The target is a methylated-DNA-[protein]-cysteine S-methyltransferase DNA binding domain-containing protein from the Terrabacteria group.

Target sequence: MTNCIFLIPSFVRPARLVRRVRYVRGWRLFVARVHALVCAVPKGRVVTYGQIARLAGRPRAAREVGWIAHAGGDGIPWQRVVNRTGGLASGYSGGRTGHRRALARDGVRAGSEDRVDLSAYQWWPDHQTARCLGLPQEAMAALAAPANRVRQAAGRRR

Starting binder: QSAEYRELFLLLMFELFQVIQEARKSIKDEEEFNEKKKEIAREFLKEQGAEEFTEDIIAVLMSDY

Predicted structure:
Amino acid sequence: MTNCIFLIPSFVRPARLVRRVRYVRGWRLFVARVHALVCAVPKGRVVTYGQIARLAGRPRAAREVGWIAHAGGDGIPWQRVVNRTGGLASGYSGGRTGHRRALARDGVRAGSEDRVDLSAYQWWPDHQTARCLGLPQEAMAALAAPANRVRQAAGRRR
Amino acid sequence: QSAEYRELFLLLMFELFQVIQEARKSIKDEEEFNEKKKEIAREFLKEQGAEEFTEDIIAVLMSDY
Repeated sequence: MTNCIFLIPSFVRPARLVRRVRYVRGWRLFVARVHALVCAVPKGRVVTYGQIARLAGRPRAAREVGWIAHAGGDGIPWQRVVNRTGGLASGYSGGRTGHRRALARDGVRAGSEDRVDLSAYQWWPDHQTARCLGLPQEAMAALAAPANRVRQAAGRRR
Repeated sequence: QSAEYRELFLLLMFELFQVIQEARKSIKDEEEFNEKKKEIAREFLKEQGAEEFTEDIIAVLMSDY
């Protein structure tokens, strides 16, 4: 409703603004879920862009999570988000070096290849945390299903 | 960055990506497509009067997730 009026410059004021307001509203829930999920990642743990996208209800939207991370946000621990192979972000403040330093402050050590060992550090919410975050049913189903990441992640069977 | 900048950045990204995905249909070579993405982004941002976002948007388009 009102947020798009203050964010859209004059080049989008006509009828396209009405459709863009609806489109931006469609993404607001996703963005809010991404923010909430990243804020829930414990210090000393990491998640991937694709993992967050799936949990937030858009399993093919890893790039969009990356865009949201690049856009930033006060108090959101974006250092805890890495790519699908544990790689650090060149677009993080201060580049990969800055990302490595931020992770080090969390107690997460990247290897010499600027990669975090996902088998050691990757975090998945438990079912109660996912429920408290209001995650969509697809995310709840993904947490229940057996998968390779369950063998790698710290035990979600309890 | 301000909340206003952040939201406009995302709006521009969502719109730009639609244009880029259309070009993907006619370009199969990965290196050619990567150069085309940058060209499309520059033209799109010029048309939108949003060239101040160019460096940020191109950096994100070239990132691996």

All structures and outcomes here were computed, so the verdicts reflect predictions rather than measured affinities.

## Variant 1

Per the model, Arg6Met/Leu8Phe/Glu15Trp/Gln48Tyr on the binder probably left recognition of the target intact, and the starting design remained the reference, the best so far. In a shifted pose, Trp15 packed against target Val12 and Arg20, where Glu15 had salt-bridged Arg20. That bridge was either dispensable or offset by new packing.

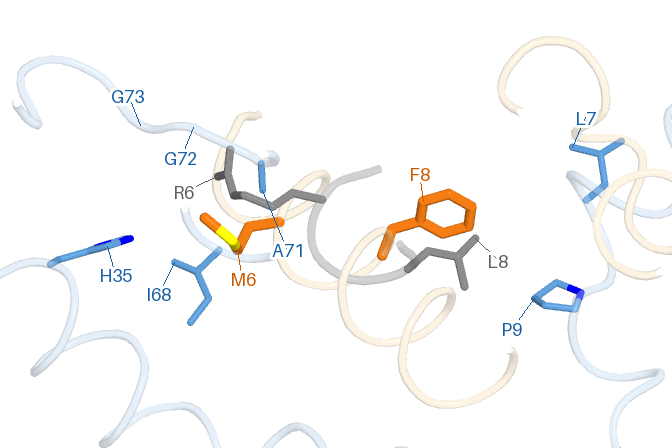
Arg6Met and Leu8Phe with target Leu7, Ile68 and Ala71, showing old side chains in gray, new ones in orange and target residues in blue. In every panel, a dashed line is a polar contact in that particular model; only those that persist from model to model count as bonds in the text.

## Variant 2

With Leu8Val/Phe9Leu/Leu10Val/Phe14Trp, predicted affinity fell. The binder shifted, its position 9 lost target Trp67 and His70, and Val10 only grazed the surface Leu10 had covered. Shrinking two neighbouring hydrophobic side chains plausibly loosened the fit, though neither edit was isolated.

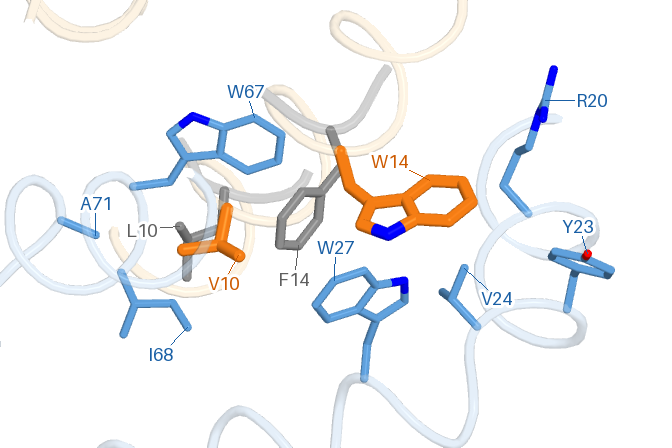
Phe14Trp and Leu10Val with target Tyr23, Trp27, Trp67 and Ile68.

## Variant 3

Under Ala59Val, modelled binding was better, and this became the reference. Ala59, on the binder's third helix, had made no stable contact, whereas valine reached target His70. Binder Asp56 also gained a hydrogen bond to that histidine, so the extra bulk may have seated the helix against the ring.

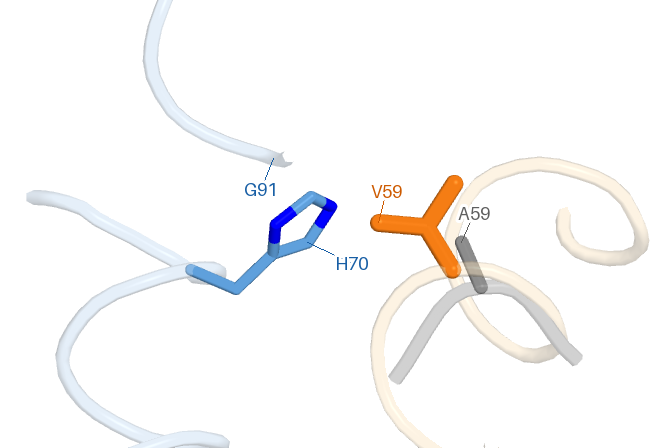
Ala59Val with target His70 and Gly91.

## Variant 4

Asp64Ser sharply decreased predicted affinity relative to the reference. Asp64, in the binder's tail, had made a backbone hydrogen bond to target Asn83; serine merely brushed target Arg96. The pose shifted and binder Tyr65 lost its backbone bond with target Arg84, suggesting that aspartate helped position the tail.

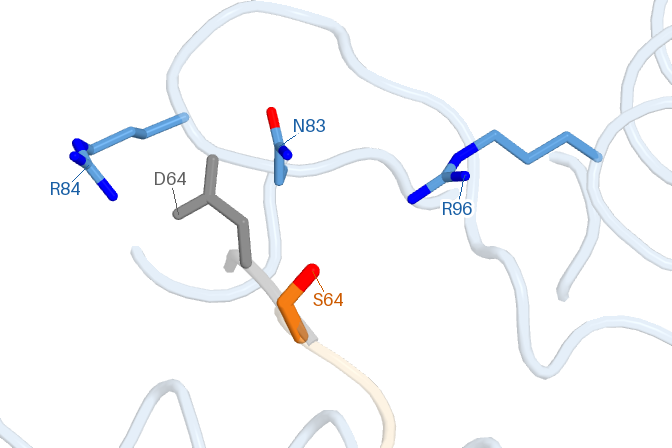
Asp64Ser with target Asn83, Arg84 and Arg96.

## Variant 5

Per the model, Phe9His probably impaired recognition severely. Phe9, on the binder's first helix, had rested against target Trp67, His70 and Ala71. Histidine only skimmed the last two and the binder moved, so a smaller, more polar ring seemed ill suited to this patch.

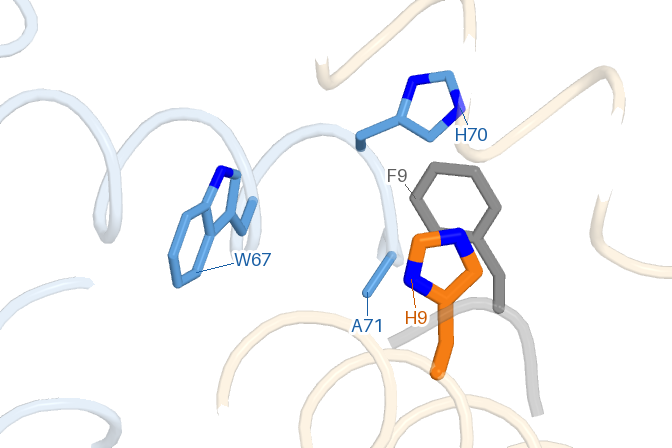
Phe9His with target Trp67, His70 and Ala71.

## Variant 6

With Phe17Trp, computed affinity rose, and the edit was kept. This first-helix position still lay against target Arg63 and Trp67, while binder Phe14 picked up target Glu64 and Trp67. The broader indole presumably offered more surface to both the arginine and the aromatic ring.

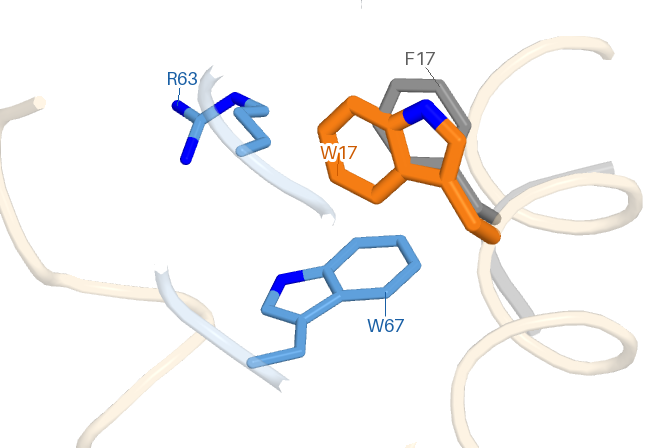
Phe17Trp with target Arg63 and Trp67.

## Variant 7

Under Phe14Val/Trp17Tyr/Gln18Val/Tyr65Ser, predicted binding was far worse, and the binder could not be placed reliably. Three of its contacting aromatics shrank at once, including Tyr65, which had covered target Tyr49, Arg63 and Gly66. Lost packing was a likely cause, but no single edit could be blamed.

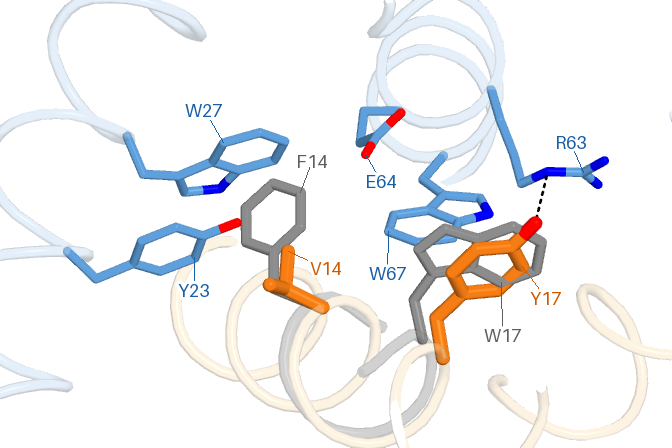
Phe14Val and Trp17Tyr with target Tyr23, Trp27, Arg63 and Trp67.

## Variant 8

Asp64Asn greatly decreased expected affinity relative to the reference, leaving no trustworthy pose. Binder Asp64 had hydrogen-bonded to target Asn83 and salt-bridged target Arg84. Asparagine keeps the shape but, like serine, lacks the charge, which pointed to the carboxylate as the important feature.

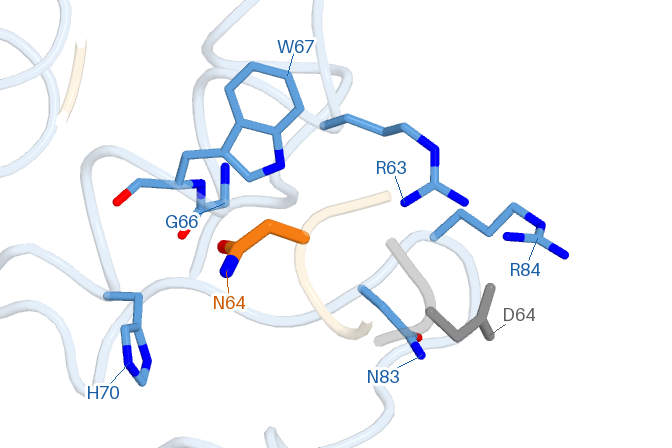
Asp64Asn laid onto the reference pose, with target Asn83 and Arg84.

## Variant 9

Per the model, Leu11Asp/Val59Tyr probably preserved recognition, and the reference stood. Binder Tyr59 kept target His70, reached Ser90 and hydrogen-bonded to the backbone of Gly91. Meanwhile the pose shifted and binder position 11 lost target Ile8, so gain and loss may have cancelled.

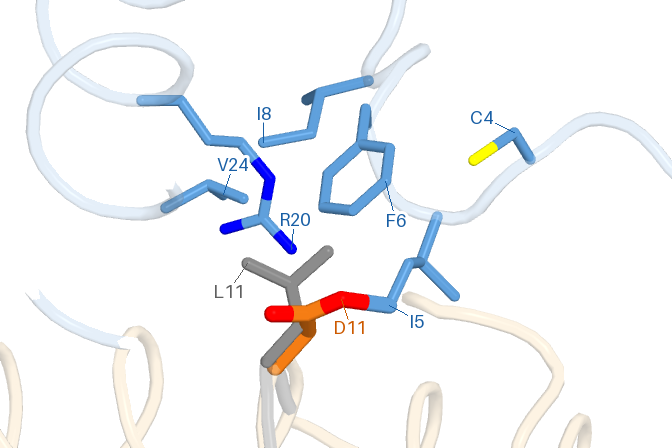
Leu11Asp with target Ile8, Arg20 and Val24.

## Variant 10

With Gln18Pro/Val19Ile/Met62Phe/Ser63Glu, predicted affinity rose, and all four edits were carried forward. Only Glu63, in the binder's tail, made lasting contact. Where serine had hardly engaged, it lay against target Ala89 and Ser90 and hydrogen-bonded to Ser90 and Gly91. Backbone amides suit a carboxylate, but this variant could not show which edit mattered.

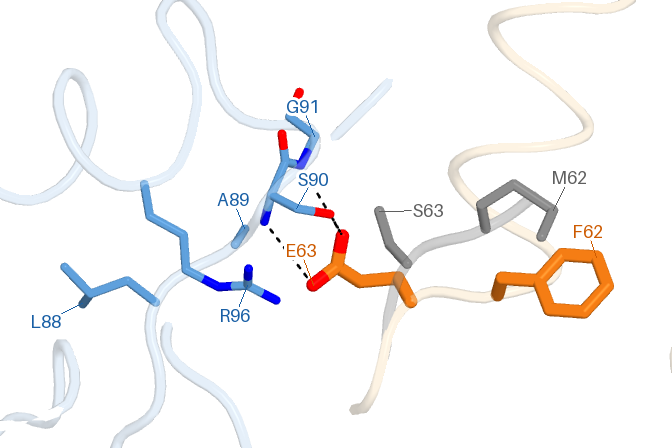
Ser63Glu and Met62Phe with target Ala89, Ser90 and Gly91.

## Variant 11

Under Leu11Phe, modelled binding was essentially unaffected, and leucine stayed. It had touched target Arg20 and Val24, whereas phenylalanine met only Arg20. This first-helix position appeared tolerant, with little to gain from a ring.

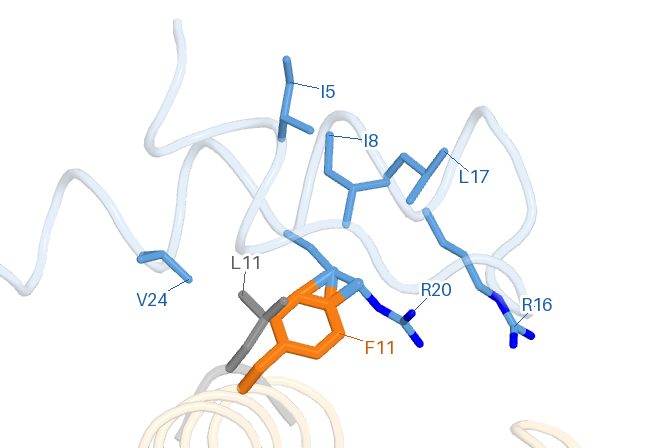
Leu11Phe with target Arg20 and Val24.

## Variant 12

Leu8Ile roughly matched the reference in predicted affinity and was not kept. Binder Leu8 had only grazed target Pro9, and isoleucine found no regular partner, consistent with a position at the rim of the interface.

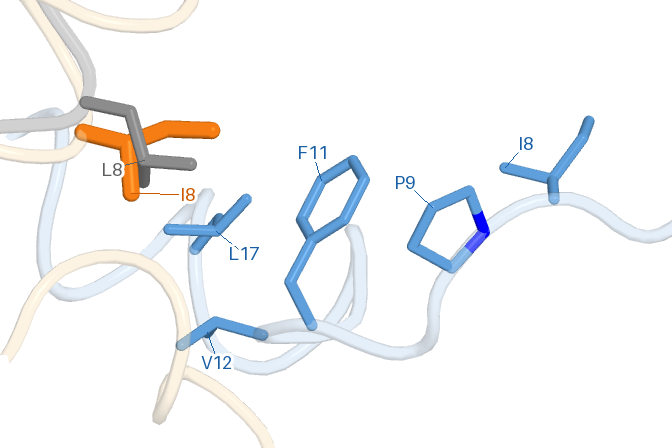
Leu8Ile with target Pro9, Phe11 and Val12.

## Variant 13

Per the model, Met13Gln probably weakened recognition a great deal. Methionine had leaned on target Trp67; glutamine still did, and added a hydrogen bond to target Glu64. However, the pose shifted and binder Arg6 left target Ala71, Gly72 and Gly73. The polar amide may have drawn the first helix out of place.

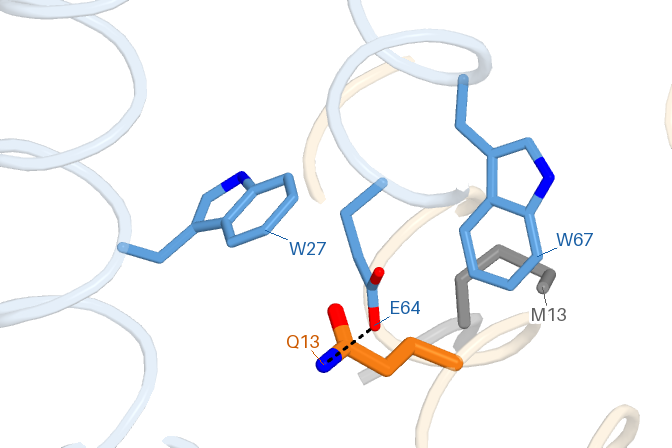
Met13Gln with target Trp27, Glu64 and Trp67.

## Variant 14

With Leu61Asp, computed affinity fell steeply. Binder Leu61 had scarcely met target Arg63, yet the variant docked differently, with Asp61 near the target's N-terminus. Lost contact hardly explained this; perhaps the charge disturbed the third helix's packing within the binder.

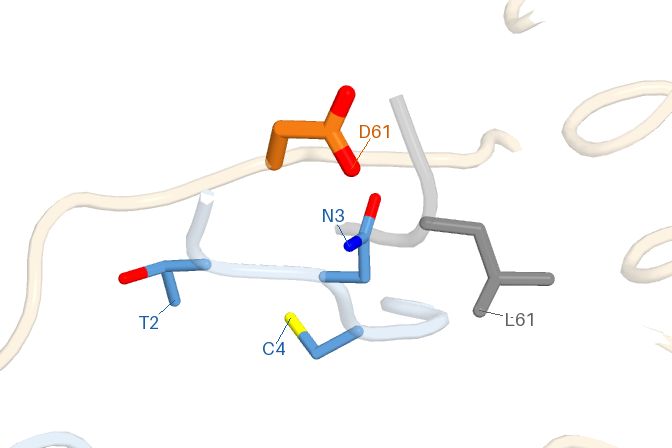
Leu61Asp, with the old binder laid onto the new pose beside target Thr2, Asn3 and Cys4.

## Variant 15

Under Phe9Leu/Leu10Val/Phe53Leu/Tyr65Phe, predicted binding was much worse, and no dependable pose emerged. Binder positions 9 and 10 shrank as in variant 2, again suggesting poorer coverage of target Trp67 and Ala71. Losing the binder's Phe53 ring or Tyr65 hydroxyl could also have contributed.

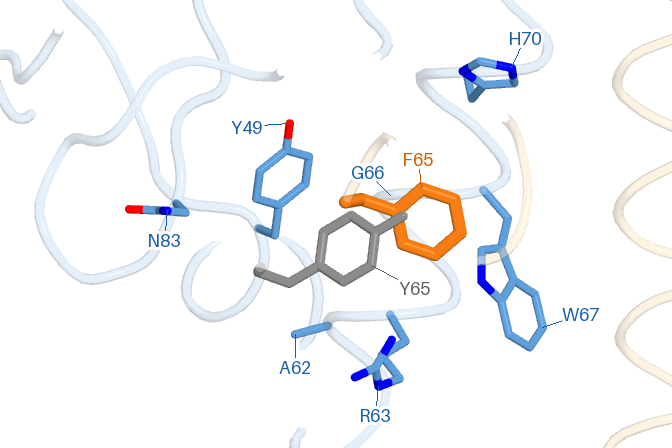
Tyr65Phe laid onto the reference pose, with target Tyr49, Arg63 and Gly66.

## Variant 16

Arg6Tyr/Leu10Ile/Glu47Asp/Gly49Met left expected affinity far below the reference. In a shifted pose, binder positions 6, 9 and 10 all lost target Ala71, while binder Met49 reached target Pro9. The new contacts apparently did not compensate, though the edits' effects could not be separated.

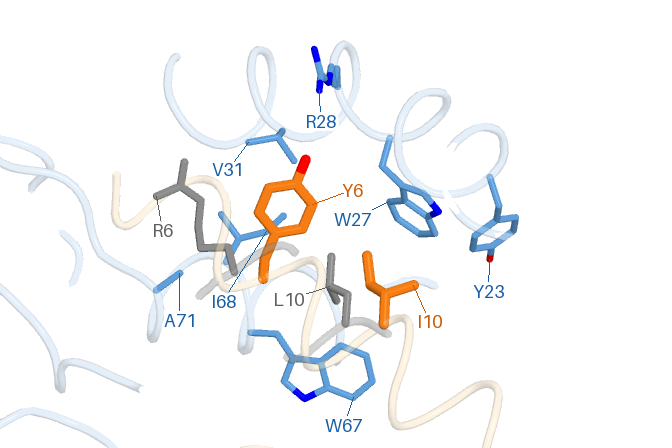
Arg6Tyr and Leu10Ile, with the old binder laid onto the new pose beside target Trp27, Val31, Trp67 and Ile68.

## Variant 17

Per the model, Gly49Leu probably impaired recognition badly, and no convincing pose remained. Binder Gly49 had no persistent target contact to lose. Glycine allows backbone angles that leucine disfavors, so the loop between the second and third helices may have needed it, which would also fit variant 16.

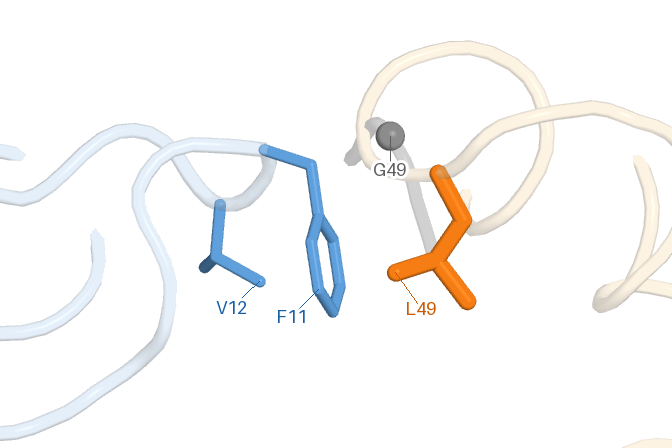
Gly49Leu laid onto the reference pose, with target Phe11 and Val12.

## Variant 18

With Phe14Asn/Ile57Val, predicted affinity rose, giving a new reference. Binder Phe14 had packed against target Tyr23, Trp27, Glu64 and Trp67; asparagine only brushed the tryptophans, and binder Val57 stayed off the interface. Binder Leu10 gained target Trp27, perhaps using the vacated room, but the contacts did not clearly explain the improvement.

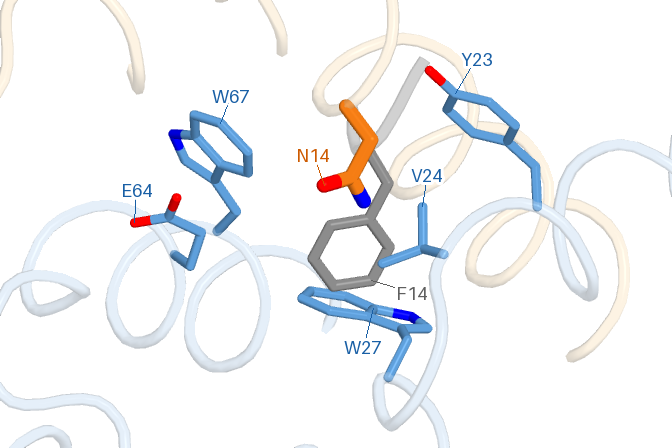
Phe14Asn with target Tyr23, Trp27, Glu64 and Trp67.

## Variant 19

Under Glu63Ser, modelled binding was about the same, and glutamate stayed. The reversion shifted the pose and removed the hydrogen bonds to target Ser90 and Gly91. Those bonds therefore seemed to add little, and may not have been behind the gain in variant 10.

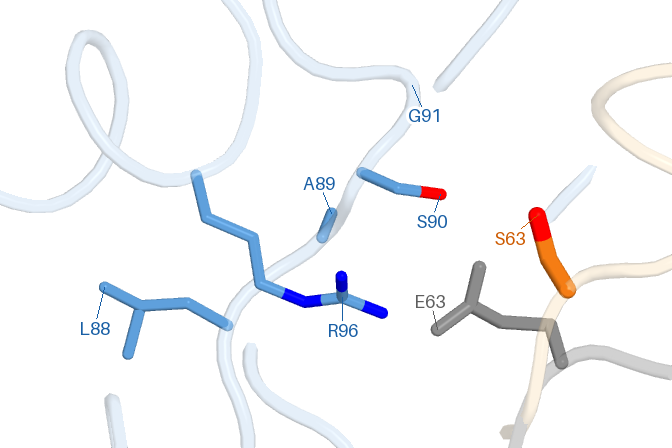
Glu63Ser with target Ala89, Ser90 and Gly91.

## What the predictions favored

The best design was variant 18, predicted to bind far better than the start, with a confidently modelled interface. It carried Phe14Asn/Phe17Trp/Gln18Pro/Val19Ile/Ile57Val/Ala59Val/Met62Phe/Ser63Glu.

Final binder: QSAEYRELFLLLMNELWPIIQEARKSIKDEEEFNEKKKEIAREFLKEQGAEEFTEDVIVVLFEDY

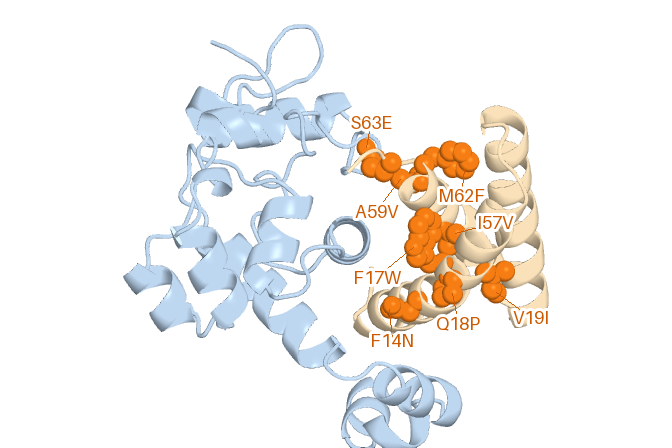
The final complex, with the target pale blue, the binder pale orange and side chains changed from the start as orange spheres.

The predictions favored a hydrophobic first-helix face around target Trp67 and Ala71, built from binder Phe9, Leu10 and Met13, with Trp17 extending it to target Arg63. At target His70, they preferred valine to alanine at binder position 59, alongside Asp56 and Val60. In the tail, they favored a negative charge at 64, near target Asn83 and Arg84. Binder Tyr65 packed next door, although it was never edited alone.

Binder positions 8, 11 and 63 tolerated change, and 14 did not need an aromatic. The predictions argued against polar replacements at 9 or 13, shrinking 9 and 10 together, and neutralizing Asp64. They also favored keeping Gly49 and Leu61, which hardly met the target but may have held the binder in shape.